# Shaping a minibinder against a Bacteroidota GTP pyrophosphokinase

Target, a GTP pyrophosphokinase from Bacteroidota: MDKPEVTENYDDIVFGKEQVQLDYTLSKCCNPIPGDSVFGFTTVSEGIKVHKNNCPNAISLQSKFAYRIISAKWIDSTQREHKADLVLTGIDRLGLVQEVTQVISEFMSVNIKSISFSSDDGIFKGEITVVVTNKKILQTLMQNLNKINGIDKVTRS

Starting design, a minibinder of 90 residues: MKIDLKELLEEILRELEKEAPDVDIDYYVTPYMLRIIVYKKNMAEETVKKVMRIFLKFVSNYKFHSFEISQRENEDYKILVRILPPKEEN

Here is the predicted structure of the unmutated complex.
């Protein structure tokens, strides 16, 4: 019986209390794999080296260079919340804002933090800030906004 | 189409009373500007979405120079809307 209900696809590592993404390499001395308990060792010139917590070399690093140790953990990068700022530009017309808001309303699972629209001298500009956990939802939102007649450009800033 | 900002305010307040009766509302309206602030300590995410949906509904039905909705991420959630009418022609 090997039918898992939930699949974890750990594909990246984040560091520190704020869980930031930084450049890193995996250490060959312990060959950490997704799911292992890990830590980062910061270097002066080469970024972060990632070791397993039980790495044979880890005792020396932790005792001699504790100030270079940064916490680390594996994540599924597709499940991380992403704050995205979208910029829309185009030529305003009767009904444009209605069509834009209808597209936004269809994405009710998108957590909208702010919306700003303006029209000056026939030029439409919109700014939308969203928080999503699935980047495919963001891509679909942008594609649907870009299809609206009158929208010239939808970009992520 | 000319926007009567007082009538717009009254329609928005009616919808807010119906859909989110437990929020606090401050507003300021003139012939030239409508500003509404919706706030509540520890506002639930569902309530935030309802308020945002109401404001988007009214924006989609009106012409204006600018429209902003944002929420602040402090301890109190606040949703601010500012609507300006189109500029008058000379």

The site on the target comprises a helix bearing Val97, Gln98, Thr101 and Ser105, a loop at Met108 and Ser109, and a strand from Asn111 to Asp120. The binder lays its third strand alongside that strand and rests its second helix beside the target's helix.

All structures and binding effects described here are computed, and none is measured. Each round makes one or more swaps in the running best, which is initially the starting design.

## Round 1

Q: The binder's Phe67 lies against the target's Phe117 and shares a backbone hydrogen bond with it. What happens with isoleucine in place of Phe67?

A: Predicted binding is about the same, and the swap is not kept. Ile67 retains the backbone bond but loses the packing. Elsewhere, the binder's Lys49 and Met52 settle against the target's Met108, while Met52 leaves target Ile112 and binder His65 loses its backbone pairing with target Ser119. These gains and losses may cancel.

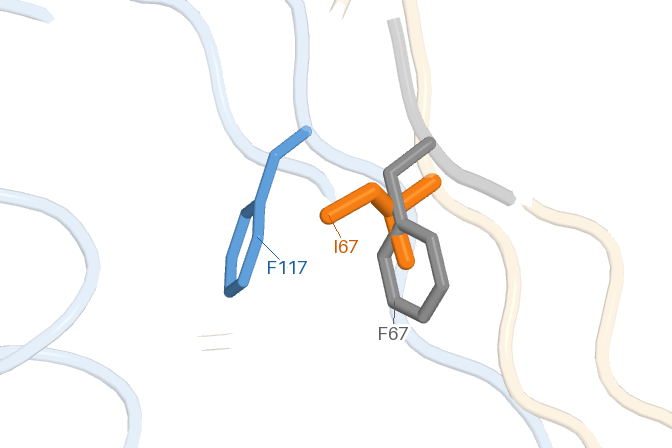
Isoleucine (orange) in place of the binder's Phe67 (gray), with the target's Phe117 (blue). Each close-up shows one of several predicted models, with close polar atoms joined by dashes; the discussion ignores those that don't recur across predictions.

## Round 2

Q: The binder's Ser60 rests on target Gln98, Phe64 on target Val97 and Phe117, Ile69 pairs with the backbone of target Ile115, and Glu73 grazes target Lys83. What comes of threonine in place of Ser60, tyrosine in place of Phe64, threonine in place of Ile69 and alanine in place of Glu73?

A: The variant scores below the running best and is dropped. It cannot be placed reliably on the target. Adding hydroxyl groups at positions 64 and 69, near nonpolar target residues, may be costly, but no single swap can be blamed.

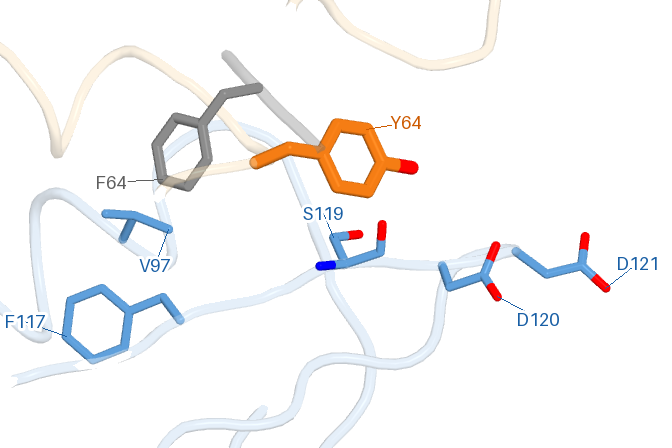
Tyrosine in place of Phe64, overlaid on the earlier design's pose, with target Val97, Phe117 and Ser119 to Asp121.

## Round 3

Q: The binder's Arg53 brushes the target's Met108, and Ser60, Phe64 and Glu73 sit as just described. How does the design fare with asparagine in place of Arg53, glutamate in place of Ser60, methionine in place of Phe64 and lysine in place of Glu73?

A: It is predicted to bind more weakly, so the starting design stays. No dependable pose emerges. Glutamate might crowd the target's helix, and methionine might fill the aromatic ring's space poorly, though the four effects cannot be separated.

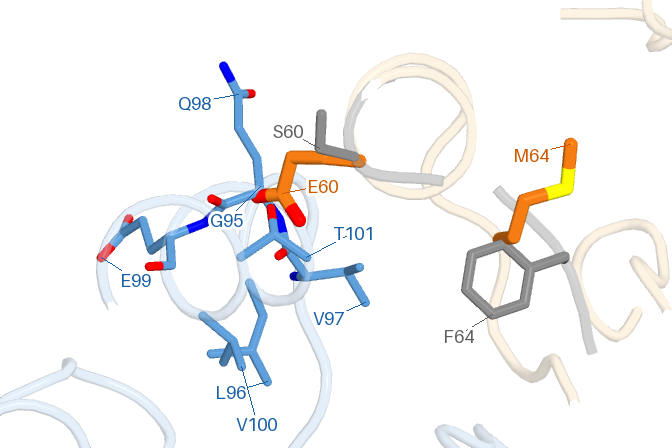
Glutamate in place of Ser60 and methionine in place of Phe64, overlaid on the earlier design's pose, with target Gly95 to Thr101.

## Round 4

Q: Arg53, on the binder's second helix, makes only glancing contact with the target's Met108. What does tyrosine in place of Arg53 do?

A: This design is predicted to bind more tightly and becomes the running best. Tyr53 lightly touches the target's Ser105 and Met108, and the binder's Glu73 gains a salt bridge with target Lys113. An uncharged ring may suit the methionine's surroundings better than arginine does, although such light contacts explain the gain only in part.

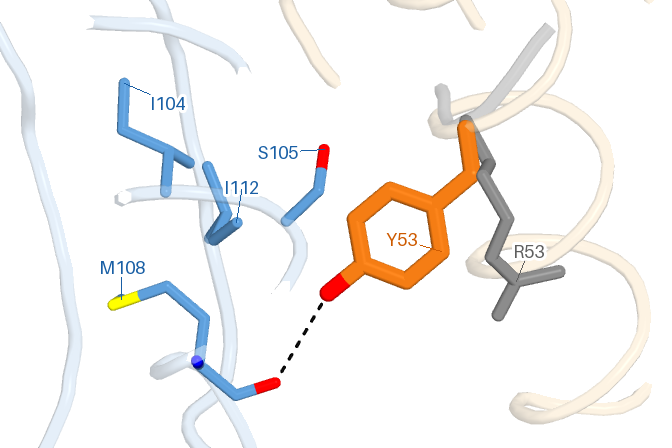
Tyrosine in place of Arg53, with target Ile104, Ser105, Met108 and Ile112.

## Round 5

Q: A turn earlier on the same helix, the binder's Lys49 just reaches the target's Ser109 and Val110. What follows from alanine in place of Lys49?

A: The design scores far below the running best, and Lys49 stays. The variant's position on the target becomes uncertain. Lysine's faint contacts do not account for so large a loss, though its long side chain may help seat the helix against the target's loop.

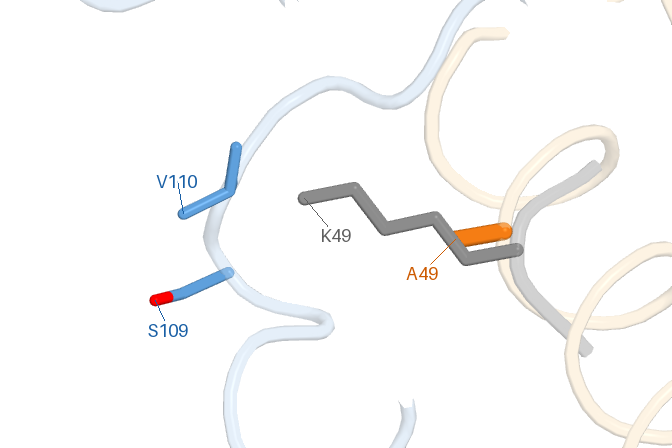
Alanine in place of Lys49, with target Ser109 and Val110.

## Round 6

Q: His65, on the binder's third strand, hydrogen-bonds to the backbone of target Ser119 through both its own backbone and its side chain. What about arginine in place of His65?

A: The two designs score about level, so histidine remains. Arg65 loses those bonds and only skims target Phe117, Ser118 and Ser119, and binder Ser60 comes away from target Gln98. In possible compensation, the binder's Tyr53 presses on target Met108 and its Gln71 bonds to the backbone of target Ile112.

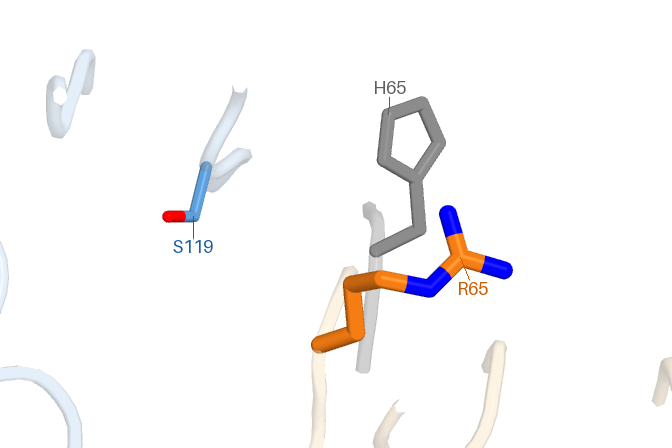
Arginine in place of His65, with target Ser119.

## Round 7

Q: The binder's Ser60 meets target Gln98, Asn61 has no lasting contact, Lys63 grazes target Leu94, and Ser66 lies on target Ser118. What results from alanine in place of Ser60, glutamate in place of Asn61, proline in place of Lys63 and leucine in place of Ser66?

A: The combination scores above the running best, and all four swaps carry forward. Ala60 fits against target Gln98 and Thr101, Leu66 keeps the contact with target Ser118, and Glu61 and Pro63 find no steady partner. The binder's Ile69 now packs against target Ile115, and its Gln71 bonds to the backbone of target Ile112.

Alanine is small and favors helices, so it may let the two helices sit snugly, while proline may stiffen the binder's loop. The credit belongs to the set as a whole.

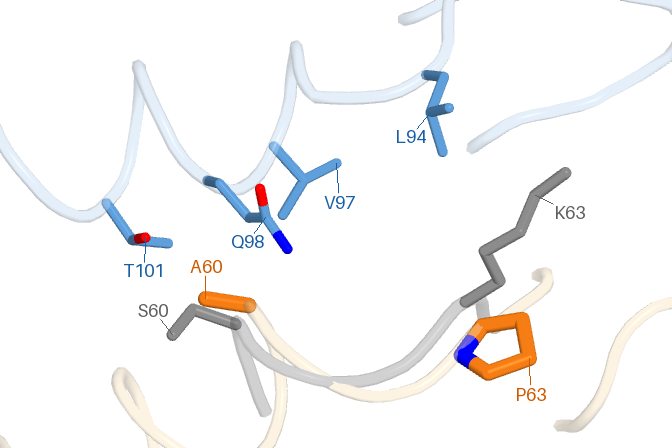
Alanine in place of Ser60 and proline in place of Lys63, with target Leu94, Val97, Gln98 and Thr101.

## Round 8

Q: Glu73, in a binder loop, forms a salt bridge with the target's Lys113. What is the effect of asparagine in place of Glu73?

A: Predicted binding hardly moves, and Glu73 is retained. The neutral Asn73 loses the salt bridge and only brushes Lys113. The charge pair probably contributes little, as is common where water competes for both partners.

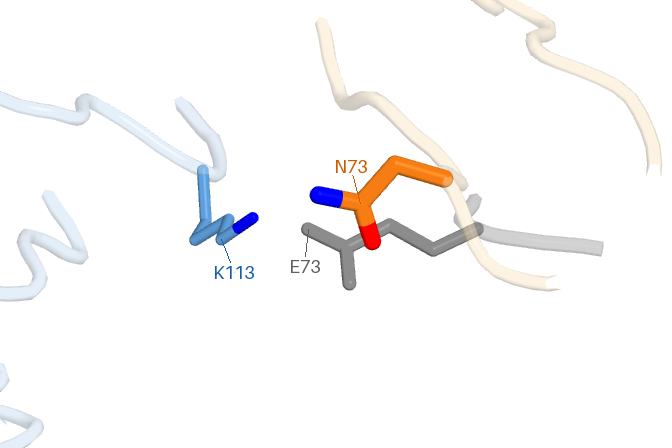
Asparagine in place of Glu73, with target Lys113.

## Round 9

Q: On the binder's third strand, Gln71 pairs backbone to backbone with target Lys113, and its side chain bonds to the backbone of target Ile112. How does asparagine in place of Gln71 compare?

A: It scores about the same, leaving the running best unchanged. Asn71 keeps the backbone pairing but loses the bond to Ile112, presumably because it is a carbon shorter. That bond appears dispensable here.

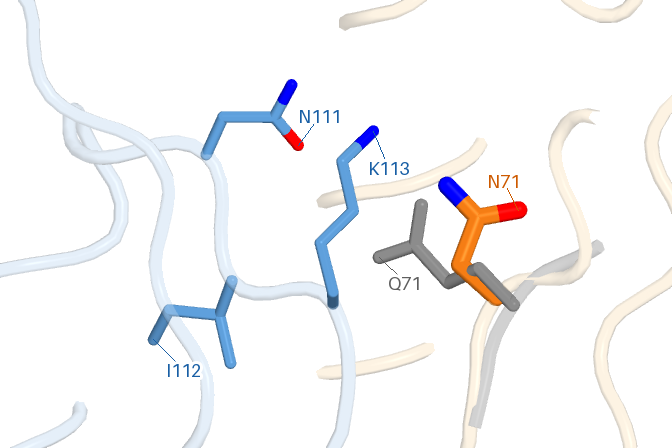
Asparagine in place of Gln71, with target Asn111, Ile112 and Lys113.

## Round 10

Q: Leu66, on the same binder strand, rests against the target's Ser118. What happens with lysine in place of Leu66?

A: There is no clear change in predicted binding, and leucine stays. Lys66 makes only light contact with target Ser116, Phe117 and Ser118, and a salt bridge between binder Lys87 and target Asp120 disappears. This serine-lined face of the target's strand seems to accept either a nonpolar or a charged neighbor.

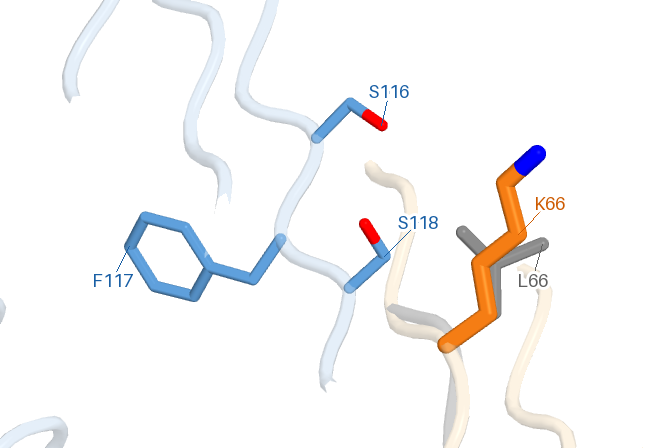
Lysine in place of Leu66, with target Ser116, Phe117 and Ser118.

## Round 11

Q: Glu45, on the binder's second helix, has no consistent contact with the target. What does glutamine in place of Glu45 do?

A: The variant is predicted to bind more tightly and takes over as the running best. Gln45 just reaches the target's Asn111, too faint a contact to explain the result. Removing a negative charge at the rim of the interface while keeping the side chain's shape may ease the helix's approach.

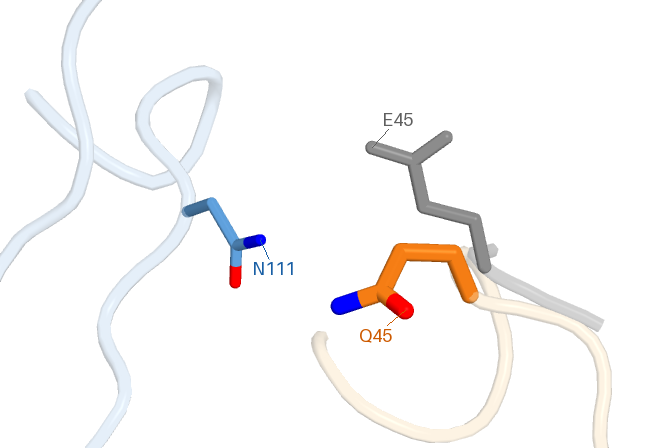
Glutamine in place of Glu45, with target Asn111.

## Round 12

Q: The binder's Lys49 now lies along target Met108 and Ser109 and bonds to the backbone of Met108. Its Phe64 touches target Val97 and Phe117, Phe67 packs and pairs with target Phe117, and Glu68 rests on target Ser116. What comes of glutamine in place of Lys49, histidine in place of Phe64, tyrosine in place of Phe67 and asparagine in place of Glu68?

A: The result scores far below the running best and is discarded. No trustworthy arrangement of the complex is found. Losing lysine's reach and bringing more polar rings to a nonpolar patch are both plausible causes, but neither is isolated here.

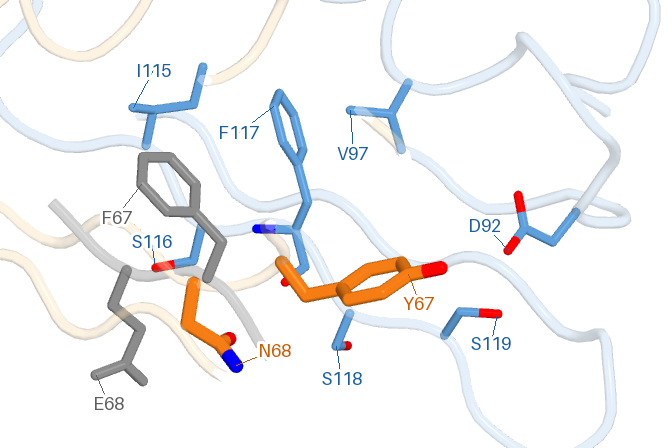
Tyrosine in place of Phe67 and asparagine in place of Glu68, with target Asp92, Val97 and Ile115 to Ser119.

## Round 13

Q: The binder's Gln71 now hydrogen-bonds to target Asn111 and the backbone of target Ile112, besides pairing with and leaning on target Lys113. What about glutamate in place of Gln71?

A: The design is predicted to bind more weakly, so glutamine stays. Glu71 keeps the backbone pairing and gains a salt bridge with Lys113, but loses the bonds to Asn111 and Ile112. Binder Lys49 also stops packing against target Met108.

Unlike an amide, a carboxylate cannot donate a hydrogen bond. Since asparagine gives up the Ile112 bond without evident cost, the likelier problem is a negative charge near the target's backbone carbonyls.

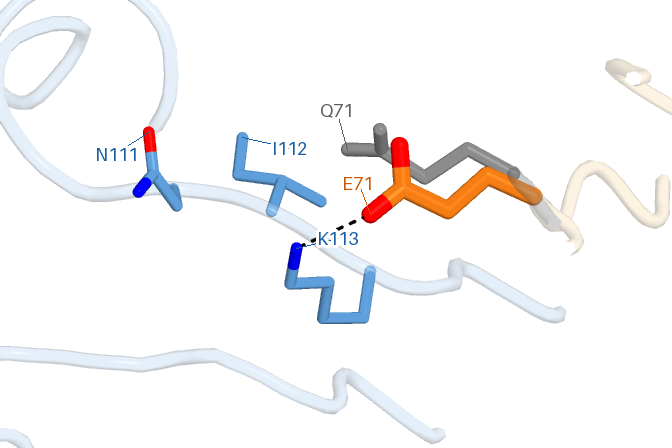
Glutamate in place of Gln71, with target Asn111, Ile112 and Lys113.

## Round 14

Q: Ala60, on the binder's second helix, sits against the target's Gln98 and Thr101. How does the design fare with tyrosine in place of Ala60?

A: It is predicted to bind far more weakly, and the swap is set aside. The binder no longer has a well-defined place on the target. The ring probably cannot fit where the helices meet, a space that accepts serine or alanine.

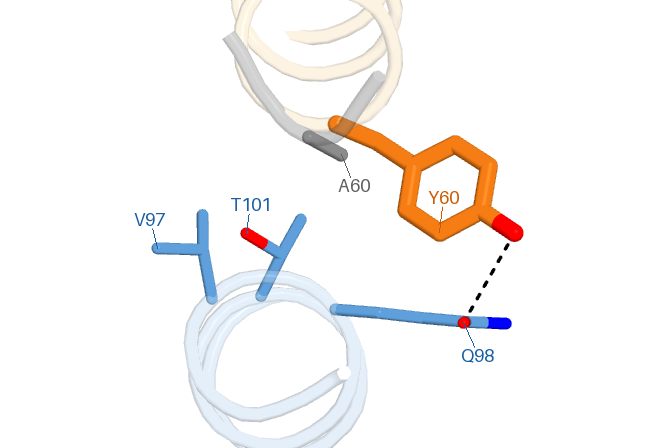
Tyrosine in place of Ala60, with target Val97, Gln98 and Thr101.

## Round 15

Q: The binder's His65 holds its hydrogen bonds to target Ser119 and now also lies against target Asp120. What follows from lysine in place of His65?

A: The variant scores on a par with the running best and is not adopted. Lys65 keeps only the backbone pairing with Ser119, and the salt bridge from binder Glu73 to target Lys113 is lost. Together with the arginine result, this suggests that the histidine ring is not essential.

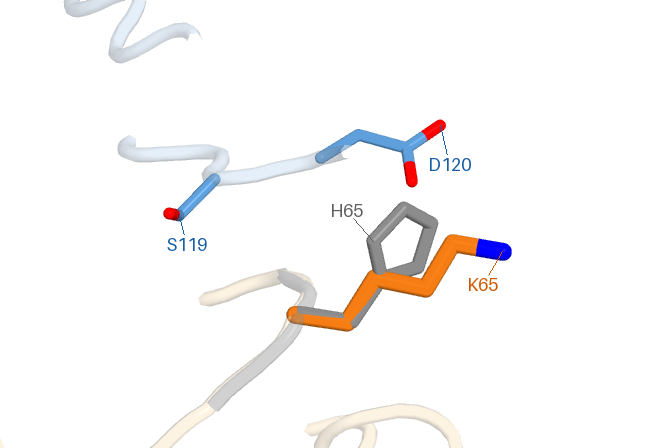
Lysine in place of His65, with target Ser119 and Asp120.

## The overall best

The best design comes from round 11 and scores far above the start, with a confidently predicted interface. It carries Gln45, Tyr53, Ala60, Glu61, Pro63 and Leu66.

Final design: MKIDLKELLEEILRELEKEAPDVDIDYYVTPYMLRIIVYKKNMAQETVKKVMYIFLKFVAEYPFHLFEISQRENEDYKILVRILPPKEEN

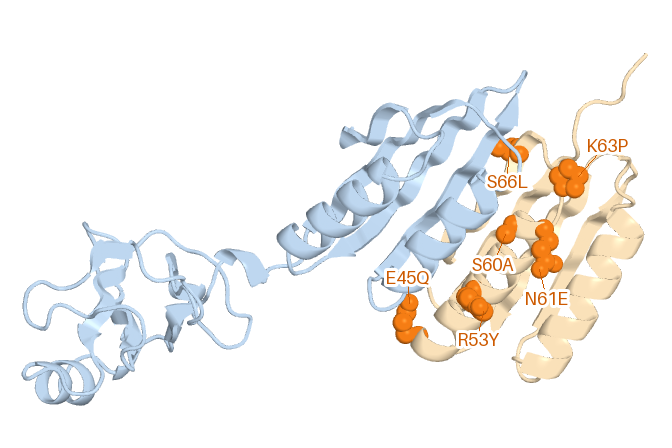
The whole final complex, with the target in pale blue, the binder in pale orange and the side chains that differ from the start as orange spheres.

## What this target wants from a binder

The predictions favor a binder strand whose positions 65, 67, 69 and 71 pair with the backbone of target Ser119, Phe117, Ile115 and Lys113. Beside it, the binder's nonpolar Met52, Leu56, Val59, Phe64, Phe67 and Ile69 cover the target's Val97, Thr101, Ile112, Ile115 and Phe117.

On the binder's helix, they favor neutral glutamine at 45, a long lysine at 49 reaching the target's loop, tyrosine at 53 against target Ser105, and a small residue at 60. On its strand, a neutral amide suits position 71. Binder positions 65, 66 and 73 tolerate the single swaps tried, and 67 accepts isoleucine.

The predictions argue against trimming binder position 49 to alanine, placing a bulky ring at 60 or putting a negative charge at 71. Keeping Phe64 also looks prudent, since every variant that replaces it scores lower, although always alongside other swaps.